Engineer: What surface of the target does this antibody Fv cover?

Analyst: The target is a winged helix-turn-helix domain-containing protein. The Fv lies across its strands, the proline- and lysine-rich loop between them, and the edges of nearby helices. All structures and binding effects here are computed and would need experiments to confirm them.

Engineer: The target sequence is: MKPEEVFGINAGKVWKILKNSGPLSARDIANKTGLKLTDVYAALGWLGREGKIEIIPPKKPGKGKTLYILTE

The starting Fv is: VH: QVQLVQSGAEVKKPGASVKVSCKASGYTFGFGATNWMRQAPGQGLEWMGWIIPYGNLTTYADKFQGRVTFTLDTSISTAYMELSRLRSDDTAVYYCARRDTRPGPGGGLKVIWGQGTLVTVSS VL: DVVMTQSPLSLPVTLGQPASISCRSSQSLLNELGNYMLHWYLQKPGQSPQLLIYLASNRASGVPDRFSGSGSGTDFTLKISRVEAEDVGVYYCMQTAYLPYTFGQGTKLEIK

Folding the sequences together gives this model.
Amino acid sequence: MKPEEVFGINAGKVWKILKNSGPLSARDIANKTGLKLTDVYAALGWLGREGKIEIIPPKKPGKGKTLYILTE
Amino acid sequence: QVQLVQSGAEVKKPGASVKVSCKASGYTFGFGATNWMRQAPGQGLEWMGWIIPYGNLTTYADKFQGRVTFTLDTSISTAYMELSRLRSDDTAVYYCARRDTRPGPGGGLKVIWGQGTLVTVSS
Amino acid sequence: DVVMTQSPLSLPVTLGQPASISCRSSQSLLNELGNYMLHWYLQKPGQSPQLLIYLASNRASGVPDRFSGSGSGTDFTLKISRVEAEDVGVYYCMQTAYLPYTFGQGTKLEIK
Repeated sequence: MKPEEVFGINAGKVWKILKNSGPLSARDIANKTGLKLTDVYAALGWLGREGKIEIIPPKKPGKGKTLYILTE
Repeated sequence: QVQLVQSGAEVKKPGASVKVSCKASGYTFGFGATNWMRQAPGQGLEWMGWIIPYGNLTTYADKFQGRVTFTLDTSISTAYMELSRLRSDDTAVYYCARRDTRPGPGGGLKVIWGQGTLVTVSS
Repeated sequence: DVVMTQSPLSLPVTLGQPASISCRSSQSLLNELGNYMLHWYLQKPGQSPQLLIYLASNRASGVPDRFSGSGSGTDFTLKISRVEAEDVGVYYCMQTAYLPYTFGQGTKLEIK
């Protein structure tokens, strides 16, 4: 399977979860999609290259998680 | 290319509200985050918060929580910032800004700022 | 809130000479993706701010290569290898690692 097919499929799974659930941490995305955390970050990178992701940083270290949200 | 054009200067009395508009023009795409900043005369920059079109999700700096509201009208590609219960120390130039989230190969990031809107609060 | 402290606050420079501006944060700006979320802006007189450097060391689109950024953790530096007249203005560092986003106080660069 070509890399763009694999990364594209995983990006699609992550996109759907974010569309349905709103802002999620990478771990929440992994739990909801069944993807490994490393594959979640790869998918987020793909979506980020397309301009489809924003990052919501935490307020302080240990005070919440980084969240990812769709821009469109 | 994207431009951000803000509404004109305003003079307000203490206790009033002001609503500043920020219109995007250029190619059509969904809105990324629109950030709002302000700068009092002779002072530094201060971040007020942002709004994302998806679900109209907002984040406000604690200092402005309860007094500021960000909204969007996506049909006209316009973001709004409304600040209520104005005081004299709200006198500032208010800016909107957006990142261009589609960098090309080897190209750097670009951030587009509006021209600024002076809001003067005087008795 | 993350406090951003710039030094110096006023920077008179002779044309053609190098300039260096320091920015220190009250906590590390490293995010979970391995980036330092520290950015540099220039506000020229009468203008809106413009991005110079993002993620500590990357030049924004259209920024001359005489501008460079470096640093890690809590300590960051903006350097101008040769100051030109068009570089006059106020320089701000900004962090986006934690909410709320915060700016340094600004460094006013002037030609002496």

Numbering is sequential along each chain, not by an antibody scheme. The parent sequence means the best design so far. Does heavy G32→Q + heavy P53→K show enhanced affinity over the start?

Analyst: Yes, predicted affinity is enhanced, and both replacements are kept. In CDR-H1, heavy Q32 only grazes target E54 and T71, as glycine does. In CDR-H2, heavy P53 brushes target T71, while lysine finds no steady partner. These contacts don't explain the gain.

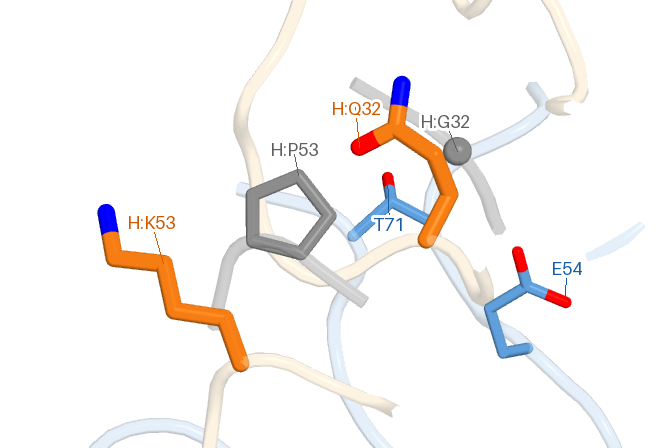
Heavy G32→Q + heavy P53→K near target E54 and T71, with old side chains gray, new ones orange and target residues blue. Each close-up shows one of several predicted models, with close polar atoms joined by dashes; a bond that most other predictions lack is treated as absent in the text.

Engineer: I'm thinking about light T96→Y + light Y98→I. Worth it?

Analyst: Probably not; binding is predicted to fall sharply. Light Y98 in CDR-L3 lies along target P58, K59, K60 and P61, whereas isoleucine reaches only P61. Light position 96 skims target P57 either way. Aromatic rings stack well on prolines, so the lost ring is the likelier cause, though the replacements aren't separated.

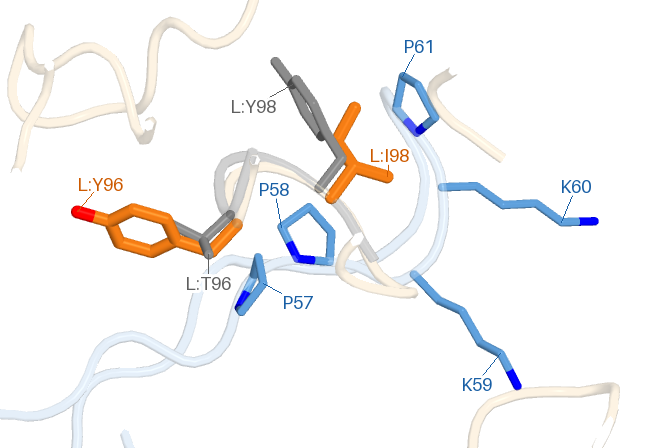
Light T96→Y + light Y98→I beside target P57 through P61.

Engineer: Is heavy F31→Y + heavy I52→T better, worse or the same as the parent sequence?

Analyst: Much worse, by prediction. Heavy Y31 keeps phenylalanine's contacts with target L70 and T71 and adds E72. But heavy I52 rests against target I56, while the smaller, polar threonine only brushes target I69. Heavy A33 also loses a backbone hydrogen bond to target E54. Poorer hydrophobic packing may contribute.

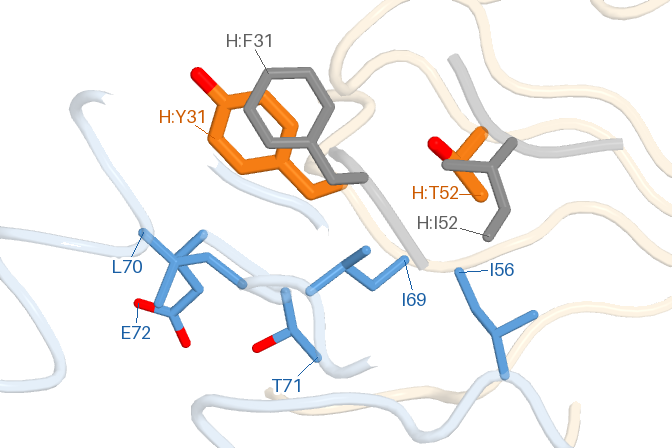
Heavy F31→Y + heavy I52→T with target I56, I69, L70, T71 and E72.

Engineer: Is the heavy Y54→H mutant going to bind worse?

Analyst: No, it is predicted to bind better and becomes the parent sequence. The CDR-H2 tyrosine leans on target G22, P23 and I69. Histidine hydrogen-bonds to the backbone of target L18, S21 and E72, nestles against K19, I69, L70 and E72, and pairs backbones with T71. Heavy K53 also gains a salt bridge to target E72. The smaller polar ring seems to suit these exposed backbone groups.

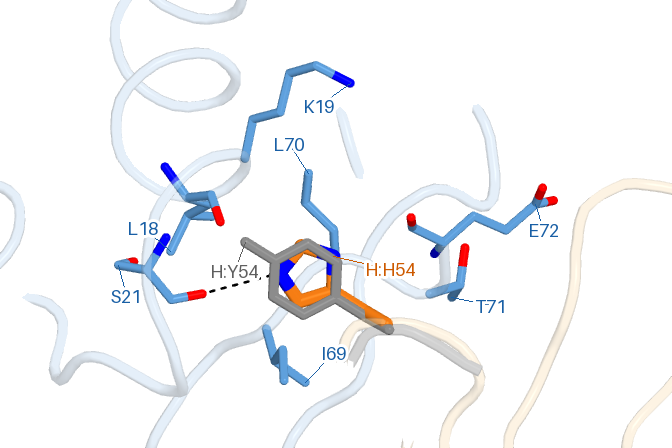
Heavy Y54→H, with the old binder laid onto the new pose, among target L18, K19, S21 and I69 through E72.

Engineer: Does binding rise after light Y98→R + light Y101→H?

Analyst: No, predicted binding falls steeply. Light R98 retains only target P61 from tyrosine's stretch of loop. Light Y101 sits against target P57, which histidine hardly reaches. Both replacements plausibly loosen the hold on these prolines.

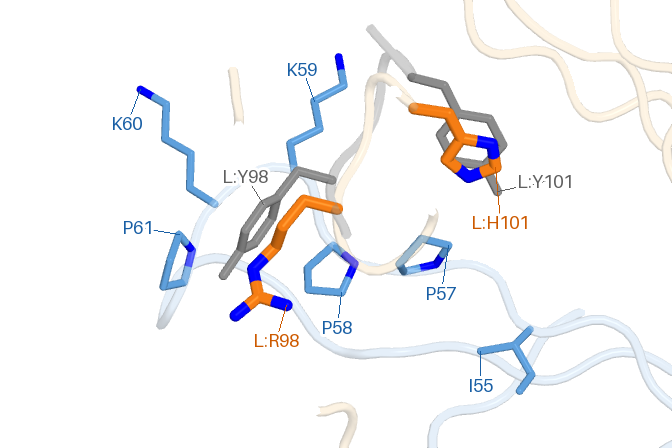
Light Y98→R + light Y101→H with target I55 and P57 through P61.

Engineer: Does heavy I52→L + light Y98→S enhance affinity?

Analyst: No, computed affinity is greatly diminished. Heavy L52 keeps isoleucine's contacts with target E54 and I69 but drops T71, and the heavy K53 salt bridge disappears. Light S98 meets only target P61, leaving P58 through K60. That echoes the earlier losses of this tyrosine, although leucine may share the blame.

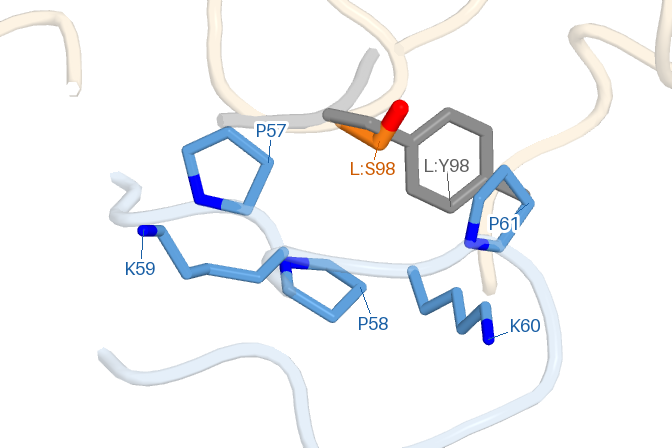
Light Y98→S beside target P57 through P61.

Engineer: Would heavy F31→L be worth making?

Analyst: Not for binding; no real change is expected, so the parent sequence stands. Heavy F31 touches target E72 and makes backbone hydrogen bonds to T71 and E72, while leucine has no lasting contact. New packing of heavy Q32 on target E54 and heavy T101 on target G51 may compensate.

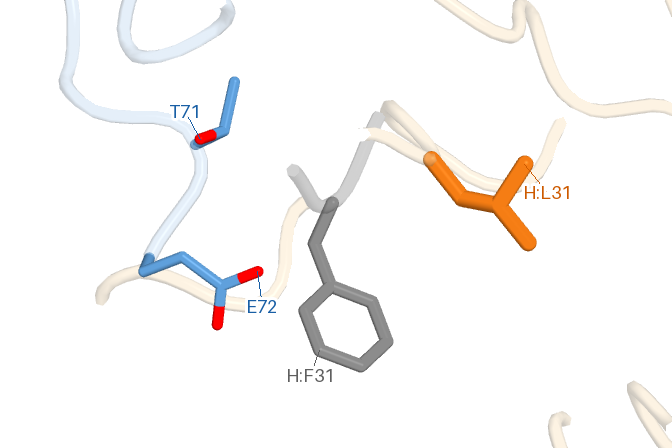
Heavy F31→L near target T71 and E72.

Engineer: Is light E32→L better, worse or the same?

Analyst: Far worse, in the prediction. Light E32 in CDR-L1 hydrogen-bonds to target Y41 and Y68 and rests against Y41 and T66. Leucine's side chain cannot accept hydrogen bonds and only skims these residues. As a lone replacement, it suggests that the bonds to the tyrosines matter.

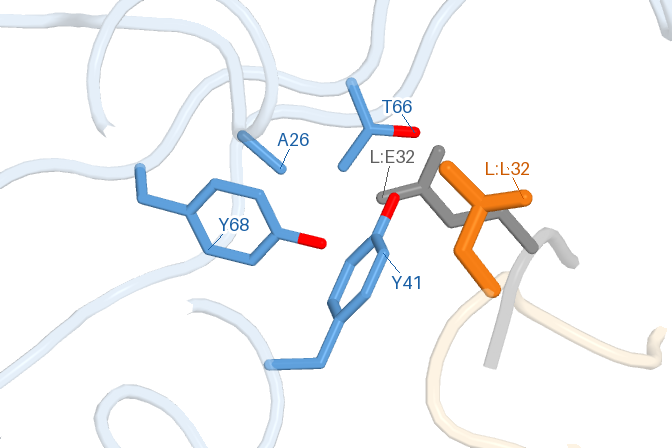
Light E32→L with target A26, Y41, T66 and Y68.

Engineer: Will heavy Q32→S + heavy H54→R bind worse?

Analyst: No, about equally as modelled, and neither is kept. Heavy position 32 has only glancing contacts either way. Heavy R54 preserves histidine's packing and its bonds to target T71 and E72, and reaches the backbone of K19 instead of L18 and S21. Another hydrogen-bond donor can apparently serve in this setting.

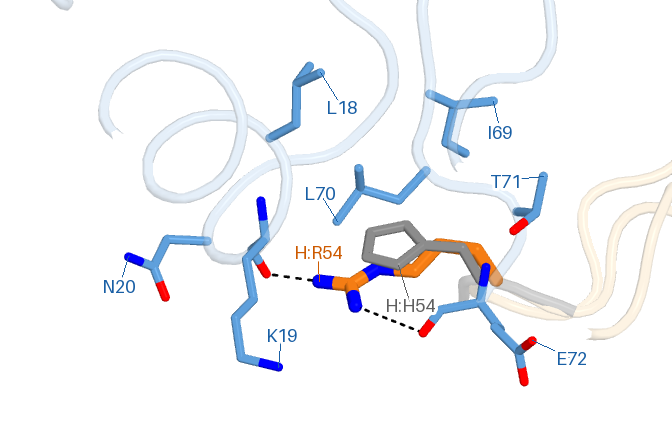
Heavy H54→R among target L18, K19, N20 and I69 through E72.

Engineer: Tell me whether binding rises after heavy H54→A + light L99→I.

Analyst: No, it is predicted to fall. Light I99 matches leucine, contacting target P57 and K59 and pairing backbones with P58. Heavy A54 still touches target I69 and E72 but loses all of histidine's hydrogen bonds, making it the likelier cause.

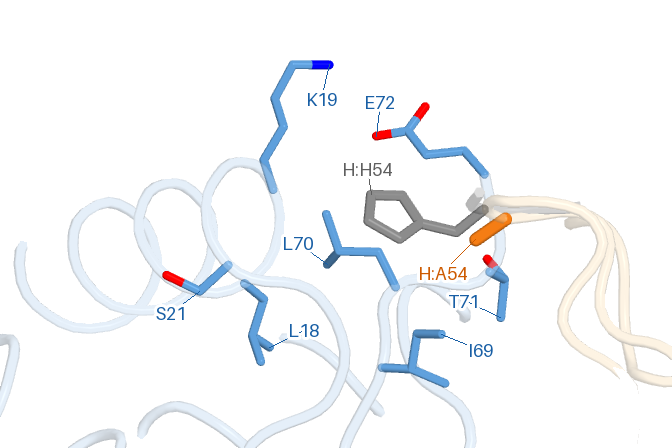
Heavy H54→A among target L18, K19, S21 and I69 through E72.

Engineer: Does light E32→T show enhanced affinity over the parent sequence?

Analyst: No, predicted affinity is much diminished. Threonine loses glutamate's hydrogen bonds to target Y41 and Y68 and merely brushes T66 and Y68. With leucine also faring badly, the site seems to need glutamate's reach, its charge or both, rather than just polarity.

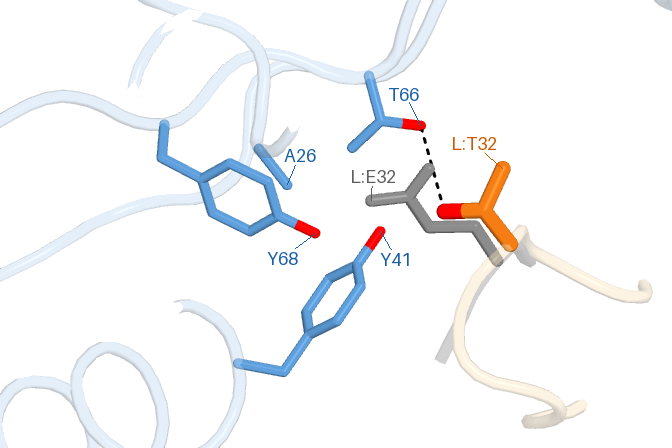
Light E32→T with target A26, Y41, T66 and Y68.

Engineer: How about light Y98→R + light Y101→R? Worth it?

Analyst: Probably not; a large fall in binding is predicted. The tyrosines together cover target P57 through P61. The arginines cannot be placed reliably, so their contacts are unknown. Lost ring packing and positive charge near the target's lysines are only possible reasons.

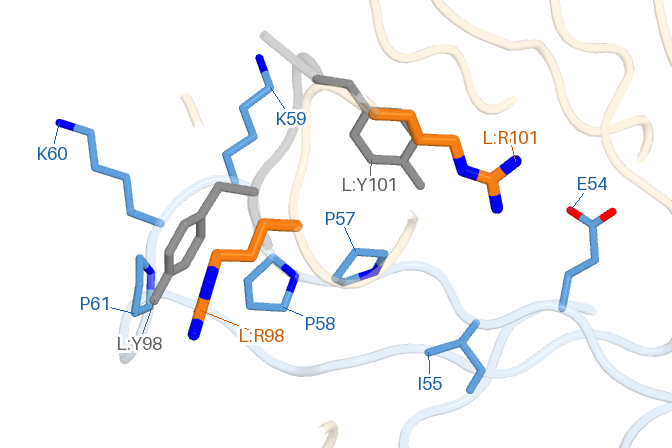
Light Y98→R + light Y101→R with target E54, I55 and P57 through P61.

Engineer: How does heavy G30→K + light Y101→F compare with the parent sequence?

Analyst: It is predicted to bind better, and both carry forward. Heavy G30 grazes target E72, whereas lysine lies against target K52 despite their like charges. Light F101 keeps tyrosine's contact with target P57, so the hydroxyl looks dispensable. Heavy W50 gains packing on target E54, and heavy I52 and L57 on target I56. That may outweigh the repulsion, but neither replacement can be credited alone.

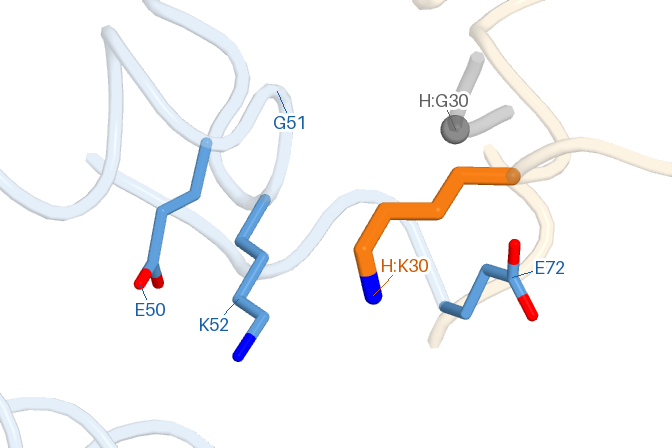
Heavy G30→K near target E50, G51, K52 and E72.

Engineer: Is heavy H54→V going to bind worse?

Analyst: Yes, the prediction is worse. Valine contacts target I69, T71 and E72 but makes none of histidine's hydrogen bonds to the target backbone. This supports the reading of the alanine mutant: nonpolar packing alone seems insufficient here.

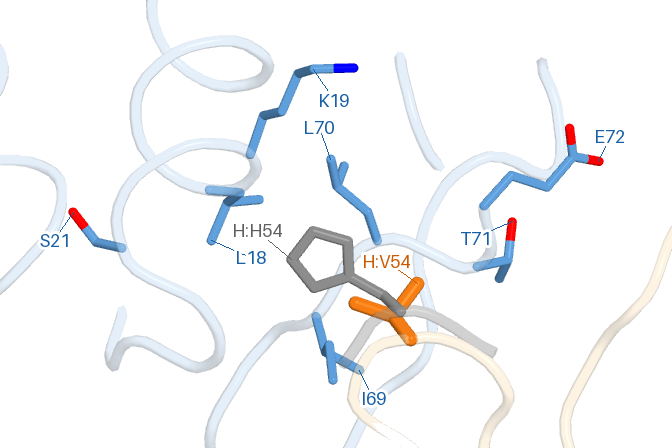
Heavy H54→V among target L18, K19, S21 and I69 through E72.

Engineer: Does binding rise with heavy H54→R + heavy G104→S?

Analyst: No, computed binding falls. Heavy position 104 in CDR-H3 has no stable target contact either way. Arginine again trades bonds to target L18 and S21 for K19, but now the backbone pairing with target T71 and the heavy K53 salt bridge go too. Its effect may depend on context, since both the parent sequence and the accompanying replacement differ from before.

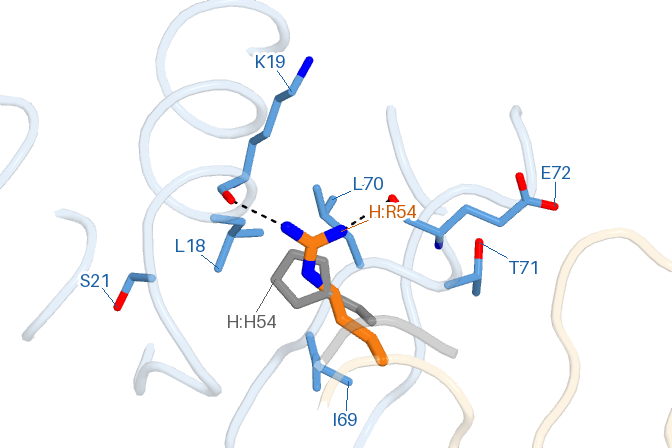
Heavy H54→R among target L18, K19, S21 and I69 through E72.

Engineer: Is affinity enhanced by heavy A33→K?

Analyst: No, it is predicted to diminish. Lysine keeps alanine's contact with target E54 and adds a salt bridge. However, heavy W50 loses its packing on that glutamate, and heavy F31 lets go of target E72. The longer side chain may cost its neighbours more than the charge pair returns.

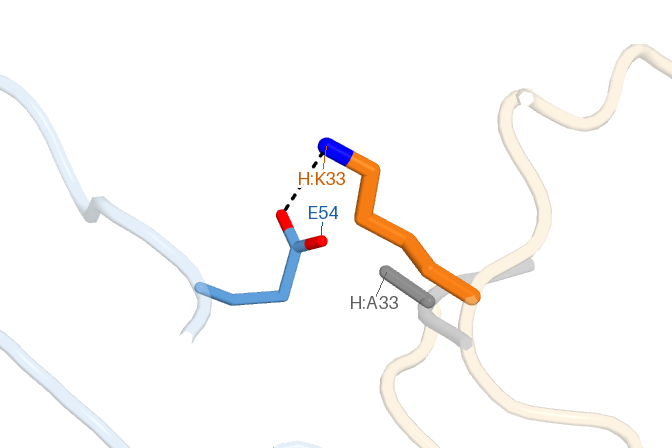
Heavy A33→K beside target E54.

Engineer: I'm considering light E32→L + light L33→V. Worth it?

Analyst: Probably not; binding is expected to drop sharply. Light L32 again forfeits the hydrogen bonds to target Y41 and Y68. Light L33 leans on target Y41, while the shorter valine has no steady contact. Light E32→L is very damaging alone, so valine's share is unclear.

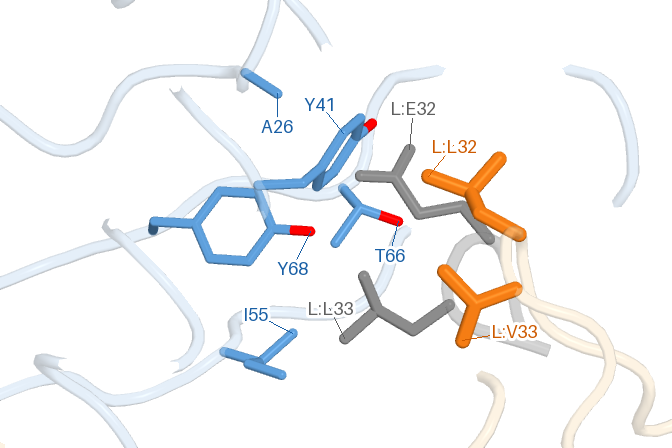
Light E32→L + light L33→V with target A26, Y41, I55, T66 and Y68.

Engineer: Which design is best overall?

Analyst: The one carrying heavy G30→K + heavy G32→Q + heavy P53→K + heavy Y54→H + light Y101→F. It is predicted to bind far better than the start, with a confidently modelled interface.

Its sequence is: VH: QVQLVQSGAEVKKPGASVKVSCKASGYTFKFQATNWMRQAPGQGLEWMGWIIKHGNLTTYADKFQGRVTFTLDTSISTAYMELSRLRSDDTAVYYCARRDTRPGPGGGLKVIWGQGTLVTVSS VL: DVVMTQSPLSLPVTLGQPASISCRSSQSLLNELGNYMLHWYLQKPGQSPQLLIYLASNRASGVPDRFSGSGSGTDFTLKISRVEAEDVGVYYCMQTAYLPFTFGQGTKLEIK

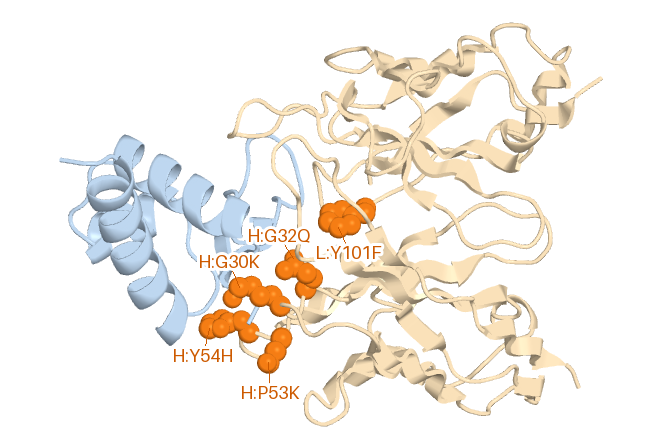
The whole final complex, with the target pale blue, the binder pale orange and side chains that differ from the start as orange spheres.

Engineer: So what does this target want from a binder?

Analyst: The predictions favor three anchors. One is glutamate at light 32, reaching target Y41 and Y68. Another is a pair of aromatic rings along target P57 through P61: tyrosine at light 98, and phenylalanine or tyrosine at light 101, though that evidence comes from paired replacements. The third is a hydrogen-bonding side chain at heavy 54, preferably histidine, facing the target backbone around L18, S21 and E72.

Between them, heavy W50, I52 and L57 cover the hydrophobic patch at target I56 and I69, while heavy K53 and R99 form salt bridges with target E72 and E54 respectively. Heavy 31 tolerates leucine.

The predictions argue against leucine or threonine at light 32, giving up the light-chain rings, and small nonpolar residues at heavy 54. Replacing heavy I52 looks risky, though it is never changed alone. Heavy 33 seems best left small, since lysine there lowers predicted binding even with a new salt bridge.